# Substitutions in an antibody Fv against succinate dehydrogenase assembly factor 2

The target is succinate dehydrogenase assembly factor 2 from Methylicorpusculum.

Target sequence: MANISQLRWQCRRGTLELDLMLMRYLEACYECASPDEQAWFVELLTLQDNVLMPLLMGEQQAETENLRFIVEKIRSVPPSQSVSP

Starting Fv, numbered sequentially along each chain: VH: DVQLQESGPSLVKPSQTLSLTCSVTGDSVSNLDWSWIRKFPGNRLEYMGFVDDDDFEGYNPSLKSRISITRDTSKNQYYLDLNSVTTEDTATYYCANKDYDYWGQGTLVTVSA VL: DIVLTQSPATLSVTPGNSVSLSCRASQSVLLLLHWYQQKSHESPRLLIKYASQRMSGIPSRFSGSGSGTDFTLSINSVETEDFGMYFCQQIWGDPETFGGGTKLEIK

This is the structural model for those sequences.
Amino acid sequence: MANISQLRWQCRRGTLELDLMLMRYLEACYECASPDEQAWFVELLTLQDNVLMPLLMGEQQAETENLRFIVEKIRSVPPSQSVSP
Amino acid sequence: DVQLQESGPSLVKPSQTLSLTCSVTGDSVSNLDWSWIRKFPGNRLEYMGFVDDDDFEGYNPSLKSRISITRDTSKNQYYLDLNSVTTEDTATYYCANKDYDYWGQGTLVTVSA
Amino acid sequence: DIVLTQSPATLSVTPGNSVSLSCRASQSVLLLLHWYQQKSHESPRLLIKYASQRMSGIPSRFSGSGSGTDFTLSINSVETEDFGMYFCQQIWGDPETFGGGTKLEIK
Repeated sequence: MANISQLRWQCRRGTLELDLMLMRYLEACYECASPDEQAWFVELLTLQDNVLMPLLMGEQQAETENLRFIVEKIRSVPPSQSVSP
Repeated sequence: DVQLQESGPSLVKPSQTLSLTCSVTGDSVSNLDWSWIRKFPGNRLEYMGFVDDDDFEGYNPSLKSRISITRDTSKNQYYLDLNSVTTEDTATYYCANKDYDYWGQGTLVTVSA
Repeated sequence: DIVLTQSPATLSVTPGNSVSLSCRASQSVLLLLHWYQQKSHESPRLLIKYASQRMSGIPSRFSGSGSGTDFTLSINSVETEDFGMYFCQQIWGDPETFGGGTKLEIK
């Protein structure tokens, strides 16, 4: 299985929006995901930020069905509702 | 640009602890994760481990509990401690960021009685 | 550990000719493979990340391809500055591992 520490590093893009979306998915969904979904997430993380940002913001659709699936899964993760004010 | 420089002893006796420092300078050092890699005689490279800016660490299982990688953020320094060394730990030691686009110059450490 | 097997161990080439270097993984590493050049007494230089993404400042004669277990670094029209050692690295498995290297030398 993938090295979680390596994935955590790959999620750190230096942009608040990307970091939040990617880390939420990693923390909430990744370890319970199917091996195929895990591989698609890893593939997504290899994309450069100028490609990745429009996909995650919903401004562009990914070119492959697999990347479209994982983008929609990431975009569907809710913000944490347990954060105290 | 980011620049990395390894420093420490070039000769260590068996059973001692090998201690190296990676000093990091440059424009954008505050959020980078750093790893240690070594190159043995005969051109074999080995990943040793890393530490991130949350002090989360990951180590090569082959080095088990004799490795420790730590940092001092006030000095932008990252440290490698390798305990109980043998002559088989003789290598050139490099620090690098986790994206591997910045590497130090490397420092040769010889383990010899 | 995931073993990366690089072949050939040594590749002799006349400048101007093109070459391909092979890296084969003992199990799939998806796209998580990097290529490095290392000249004598220098640090490794990252050429290609994630199988095919050429780093800024790397000449366009370098290209990478492959996924899963079979990866290739191609150098079109080798120049004299290209001679040295070439390594692949996988970052999928724990631990990360490197190949044994290919020495590119002048024929």

Every structure and every statement about binding here is a computational prediction, not a measurement.

## Trial 1: light-chain L32->M/I91->Y

The pair L32->M/I91->Y is predicted to be neutral, so the starting design remains the parent sequence. In CDR-L1, the flexible methionine keeps leucine's contact with target V42 and also reaches target L7. In CDR-L3, tyrosine rests against target Q6 as isoleucine does. Both sites appear to accept a change of shape without profiting from it.

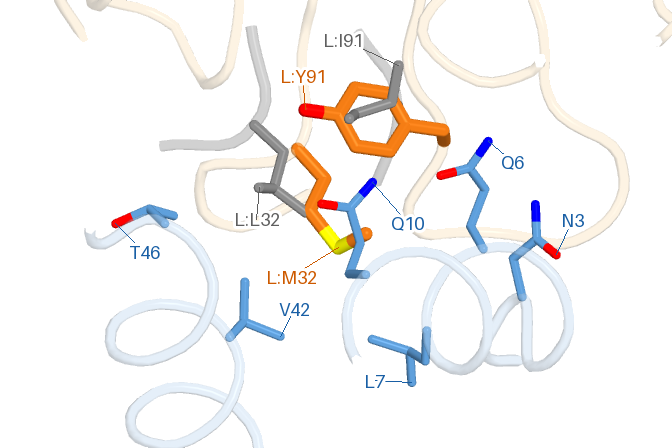
Light-chain L32->M/I91->Y near target Q6, L7 and V42, with old side chains gray, new ones orange and target residues blue. Here and below, any dashes link polar atoms that lie close in one sampled model; a bond that most other predictions lack is treated as absent in the text.

## Trial 2: light-chain L32->F/Q53->Y

With L32->F/Q53->Y, the modelled interaction gets weaker, and the parent sequence stands. In the parent, light-chain L32 lies against target V42, and Q53 in CDR-L2 hydrogen-bonds to the backbone of target T46. The variant cannot be placed reliably on the target. Rigid rings may fit these sites poorly, but there are no trustworthy contacts to confirm this.

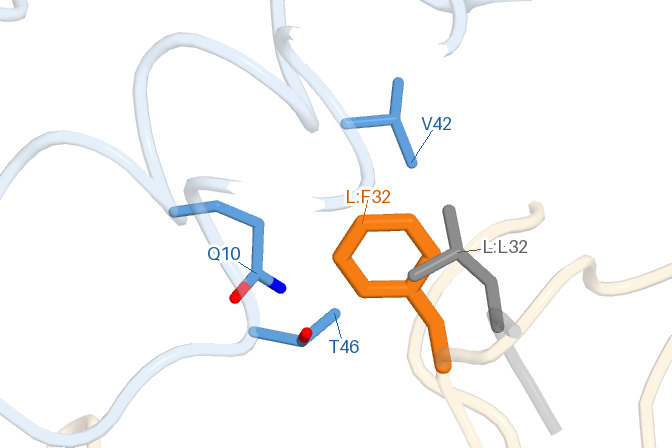
Light-chain L32->F with target Q10, V42 and T46.

## Trial 3: heavy-chain K98->F / light-chain G93->A

Together, K98->F and G93->A are expected to enhance affinity, and the variant becomes the parent sequence. In CDR-H3, lysine hydrogen-bonds to target Q6 and leans on target W9. Phenylalanine lies against S5 and W9, and bonds to Q6 through its own backbone.

In CDR-L3, glycine has no lasting contact, and alanine only grazes target M1 and N3. Around it, however, the backbones of light-chain I91 and W92 gain hydrogen bonds to N3, and that of D94 to M1. Alanine restricts a backbone more than glycine and may steady this loop, though either substitution could account for the gain.

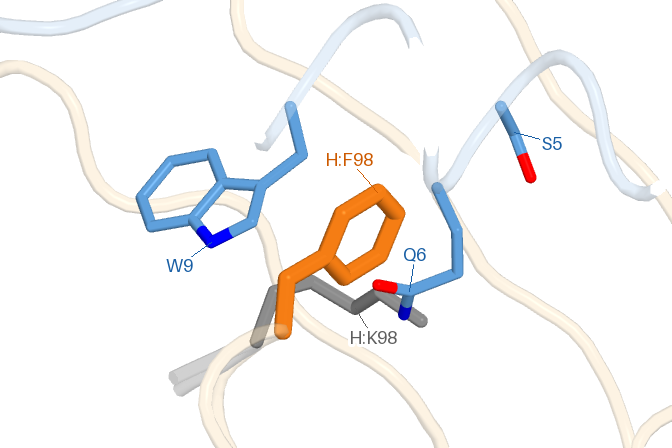
Heavy-chain K98->F with target S5, Q6 and W9.

## Trial 4: heavy-chain L32->K/F98->Y

The L32->K/F98->Y variant scores far below the parent sequence and is dropped. Heavy-chain L32 in CDR-H1 only brushes target W9, while F98 sits against S5 and W9. No dependable binding mode emerges for the variant. Lysine may be unwelcome near target R12, or the tyrosine hydroxyl may lack room, but both ideas are conjecture.

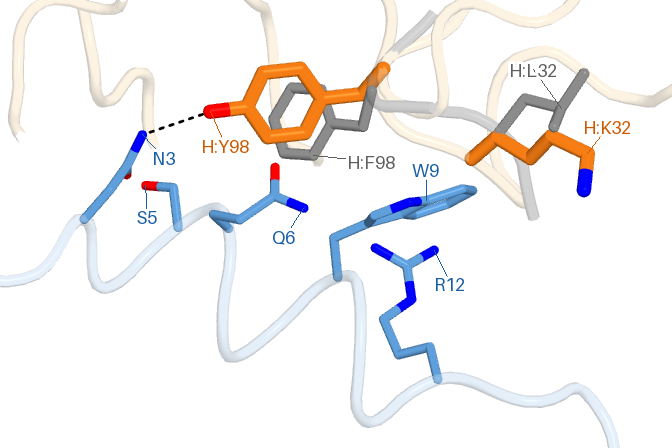
Heavy-chain L32->K/F98->Y with target S5, Q6, W9 and R12.

## Trial 5: light-chain L30->P/L32->T

L30->P/L32->T comes out ahead in the prediction, and both CDR-L1 substitutions enter the parent sequence. Leucine 30 covers target A39 and V42, whereas proline touches only A39. Threonine 32 retains just a faint contact with V42.

The gains appear elsewhere. Light-chain W92 leaves target A2 and settles against Q38 and A39, and light-chain Q53 shifts its hydrogen bond from the backbone of T46 to the side chain. Smaller CDR-L1 residues plausibly let the tryptophan lie better along this helix.

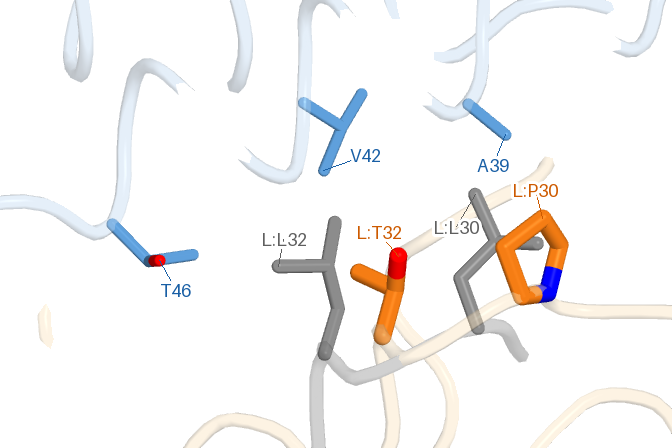
Light-chain L30->P/L32->T with target A39, V42 and T46.

## Trial 6: heavy-chain D33->A/D54->G

D33->A/D54->G scores about level with the parent sequence, which is kept. Alanine in CDR-H1 preserves the contact with target W9 but gives up aspartate's salt bridge to R12. Glycine in CDR-H2 loses salt bridges to target R8 and R12. These ion pairs seem to contribute little overall, perhaps because water competes well for exposed charges.

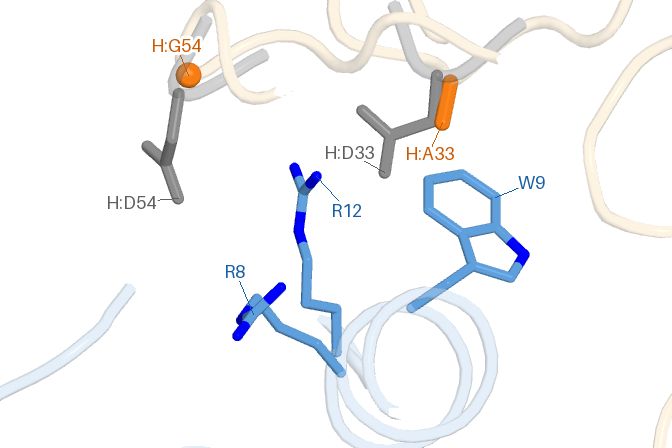
Heavy-chain D33->A/D54->G with target R8, W9 and R12.

## Trial 7: heavy-chain N31->K / light-chain P30->L

Combining N31->K with P30->L is predicted to be strongly deleterious, and neither is retained. In CDR-H1, asparagine hardly reaches target W9. Lysine lies against it and hydrogen-bonds to the backbone of R12, but brings a positive charge close to that arginine.

The restored leucine in CDR-L1 touches target A39, as proline does. Light-chain D94 gains contact with N3, while heavy-chain F98 loses its packing against Q6, light-chain L31 leaves E43, and light-chain Q53 loses its bond to T46. Charge repulsion and the partial reversal of trial 5 may both contribute.

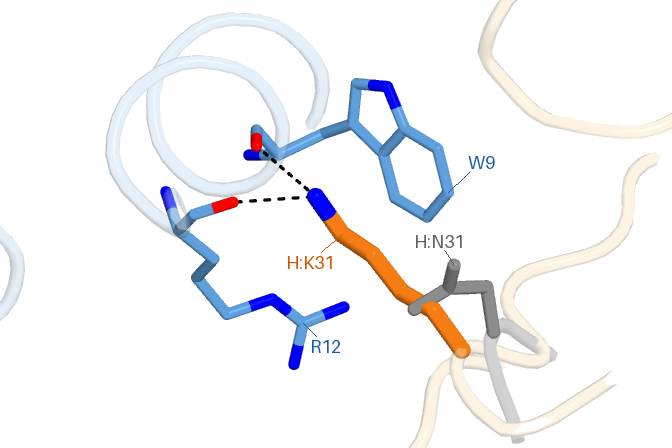
Heavy-chain N31->K with target W9 and R12.

## Trial 8: heavy-chain F98->R / light-chain I91->L

The modelled interaction gets stronger with F98->R and I91->L, and this variant becomes the parent sequence. Arginine keeps phenylalanine's contact with target W9 and its backbone bond to Q6, while exchanging packing against S5 and Q6 for a hydrogen bond to S5. A long side chain with a flat, polar tip suits a site where tryptophan adjoins serine.

Leucine 91 repeats isoleucine's backbone bond to target N3 and its contact with Q6. The visible change is therefore at position 98, although leucine's shape may also help.

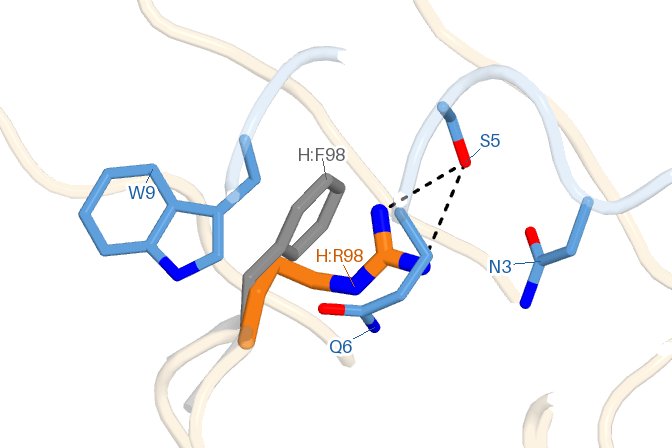
Heavy-chain F98->R with target N3, S5, Q6 and W9.

## Trial 9: heavy-chain F56->Y/R98->F

F56->Y/R98->F is expected to reduce affinity, leaving the parent sequence in place. Phenylalanine 98 again rests on target S5 and W9 but cannot supply arginine's hydrogen bond to S5. In CDR-H2, tyrosine fails to hold phenylalanine's contact with target R8, and heavy-chain D54 loses its salt bridge to R8. The result fits a preference for arginine at 98, though the losses around R8 could also matter.

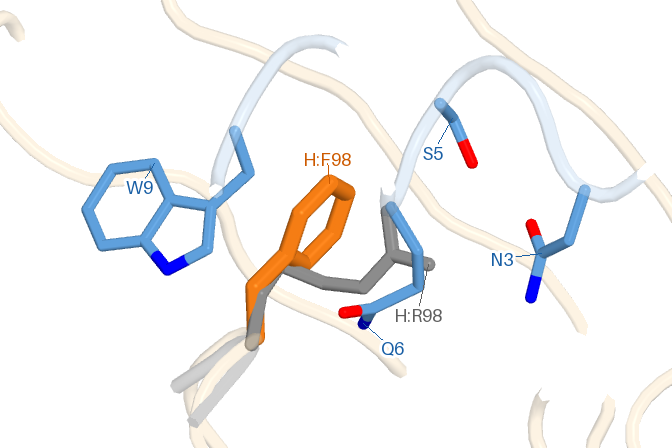
Heavy-chain R98->F with target N3, S5, Q6 and W9.

## Trial 10: heavy-chain D54->P/R98->F

D54->P/R98->F falls far behind in the prediction and is discarded. The substitutions remove the groups that form a salt bridge with target R8 and a hydrogen bond with S5, and the resulting complex is too uncertain to read. Since glycine at 54 is tolerated in trial 6, lost charge alone seems an unlikely cause. Proline may distort CDR-H2, compounding the loss of arginine.

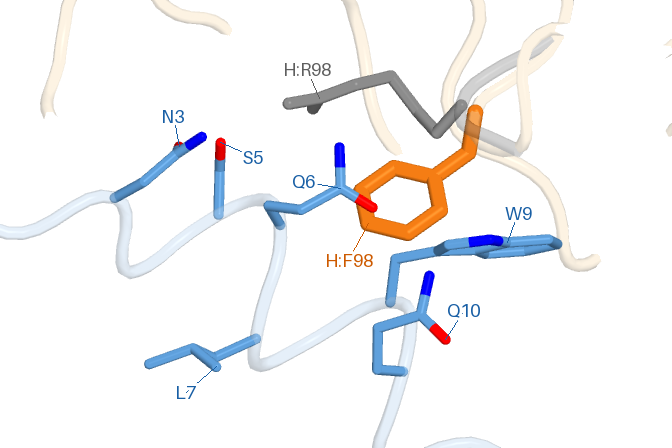
Heavy-chain R98->F, with the variant laid onto the parent's pose, near target S5, Q6 and W9.

## Trial 11: light-chain L31->I/L91->K

L31->I/L91->K is expected to reduce affinity sharply, so the parent sequence is unchanged. Isoleucine in CDR-L1 makes fuller contact with target E43 than leucine. Lysine 91 keeps leucine's contacts with target N3 and Q6 and adds a hydrogen bond to Q6.

Meanwhile, heavy-chain R98 and light-chain E96 lose their bonds to Q6, and heavy-chain D99 loses its bond to Q10. The likely reading is that lysine gains its own bond at the expense of the surrounding polar network.

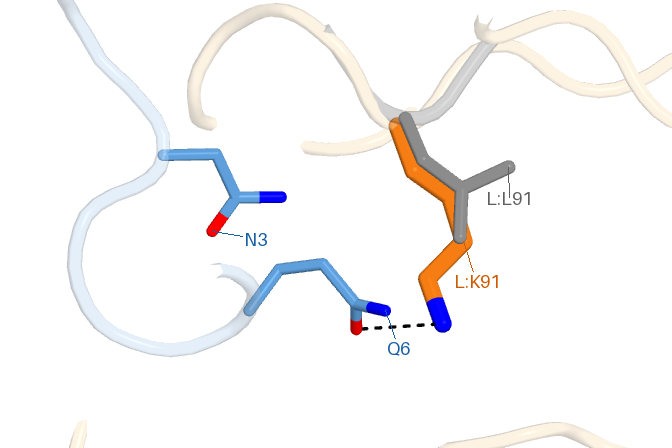
Light-chain L91->K with target N3 and Q6.

## Trial 12: heavy-chain D33->T/D99->N

D33->T/D99->N scores below the parent sequence and is set aside. Threonine stays against target W9 and replaces the salt bridge to R12 with a hydrogen bond. In CDR-H3, asparagine keeps aspartate's packing against W9 and its bonds to W9 and Q10, and heavy-chain R98 gains contact with Q6.

These contacts explain little of the decline. Because position 33 loses its charge without evident cost in trial 6, suspicion falls on 99, where a carboxylate may be the stronger hydrogen-bond acceptor.

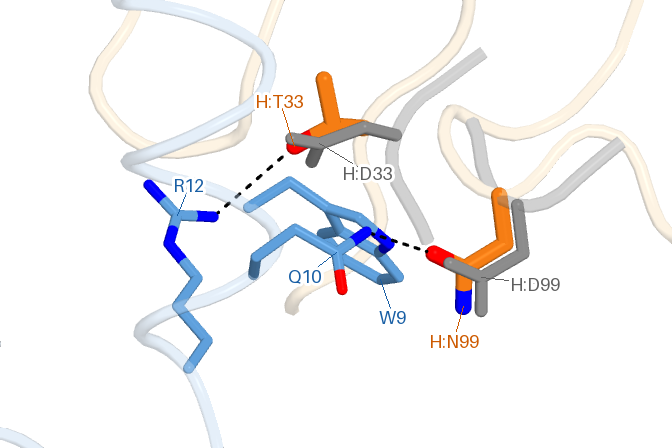
Heavy-chain D33->T/D99->N with target W9, Q10 and R12.

## Trial 13: heavy-chain N31->Y/F56->Y

The prediction for N31->Y/F56->Y is essentially unchanged, and the parent sequence stays. Asparagine 31 skims target W9 and R12, whereas tyrosine bonds to R12 through its backbone, which needs no particular side chain. Tyrosine 56 lies against target R8 just as phenylalanine does. Its tolerance here suggests that R98->F is the larger liability in trial 9.

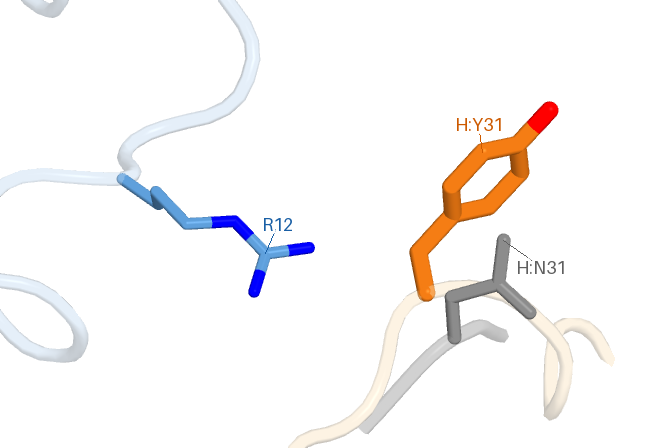
Heavy-chain N31->Y with target R12.

## Trial 14: heavy-chain R98->W / light-chain L91->Y

With R98->W and L91->Y, the modelled interaction gets much weaker, and neither is carried forward. Both original residues contact target Q6, but the variant has no credible placement on the target. Tyrosine 91 is tolerated in trial 1, alongside heavy-chain K98. Tryptophan may therefore be too bulky, or the two rings may crowd each other around Q6.

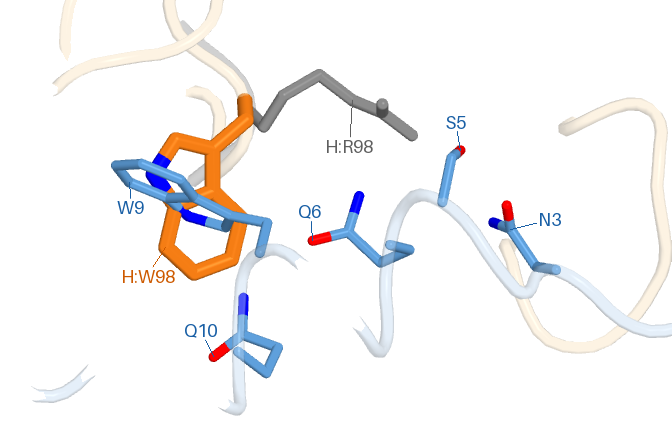
Heavy-chain R98->W, with the variant laid onto the parent's pose, near target S5, Q6 and W9.

## Trial 15: heavy-chain D99->V / light-chain L91->I

The pairing of D99->V and L91->I is predicted to be highly deleterious, and the parent sequence is retained. Valine still touches target W9 but cannot make aspartate's hydrogen bonds to W9 and Q10. Heavy-chain F56 also loses contact with R8, while heavy-chain R98 gains contact with Q6. Isoleucine 91 reproduces leucine's contacts and is present in earlier parents, so valine is the more probable cause.

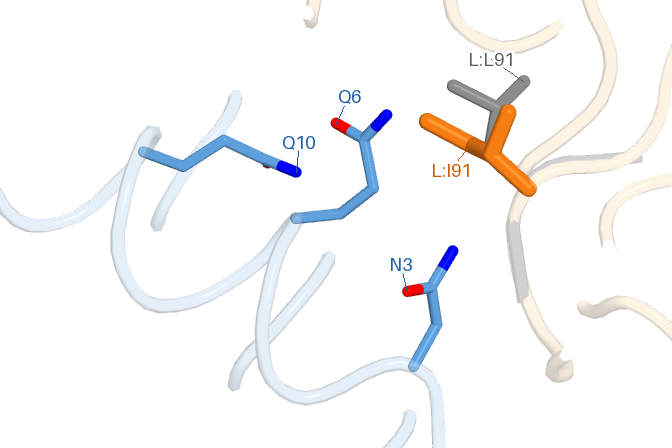
Light-chain L91->I with target N3, Q6 and Q10.

## The resulting design

The best design comes from trial 8 and carries heavy-chain K98->R and light-chain L30->P/L32->T/I91->L/G93->A. It scores far above the starting design in the prediction, with a confidently modelled interface.

Final sequence: VH: DVQLQESGPSLVKPSQTLSLTCSVTGDSVSNLDWSWIRKFPGNRLEYMGFVDDDDFEGYNPSLKSRISITRDTSKNQYYLDLNSVTTEDTATYYCANRDYDYWGQGTLVTVSA VL: DIVLTQSPATLSVTPGNSVSLSCRASQSVPLTLHWYQQKSHESPRLLIKYASQRMSGIPSRFSGSGSGTDFTLSINSVETEDFGMYFCQQLWADPETFGGGTKLEIK

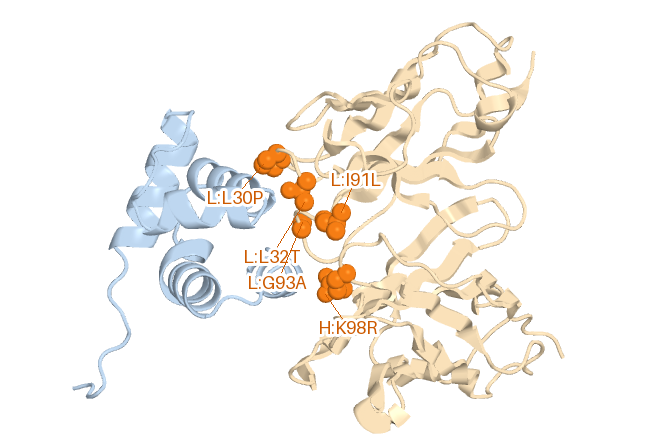
The final complex, with the target pale blue, the binder pale orange and side chains that differ from the start as orange spheres.

## What this target wants from a binder

The predictions center on the target helix bearing S5, Q6, W9 and Q10. They favor arginine at heavy-chain 98, which lies against W9 and bonds to S5, and aspartate at 99, which bonds to W9 and Q10. Beside Q6, they favor an uncharged residue such as leucine at light-chain 91, with light-chain E96 bonding to N3 and Q6.

CDR-L3 holds target M1 and N3 largely through its backbone, in designs with alanine at 93. Small residues at light-chain 30 and 32 are favored, apparently letting W92 cover target Q38, A39 and V42, while light-chain Y50 and Q53 meet T46. Heavy-chain D33, D53 and D54 complement target R8 and R12, though D33 and D54 seem replaceable.

The predictions disfavor variants with lysine at heavy-chain 31 or 32 or light-chain 91, proline at heavy-chain 54, tyrosine or tryptophan at heavy-chain 98, an uncharged residue at heavy-chain 99, or rings at both light-chain 32 and 53. Every trial changes two positions, so each single-residue preference remains an inference.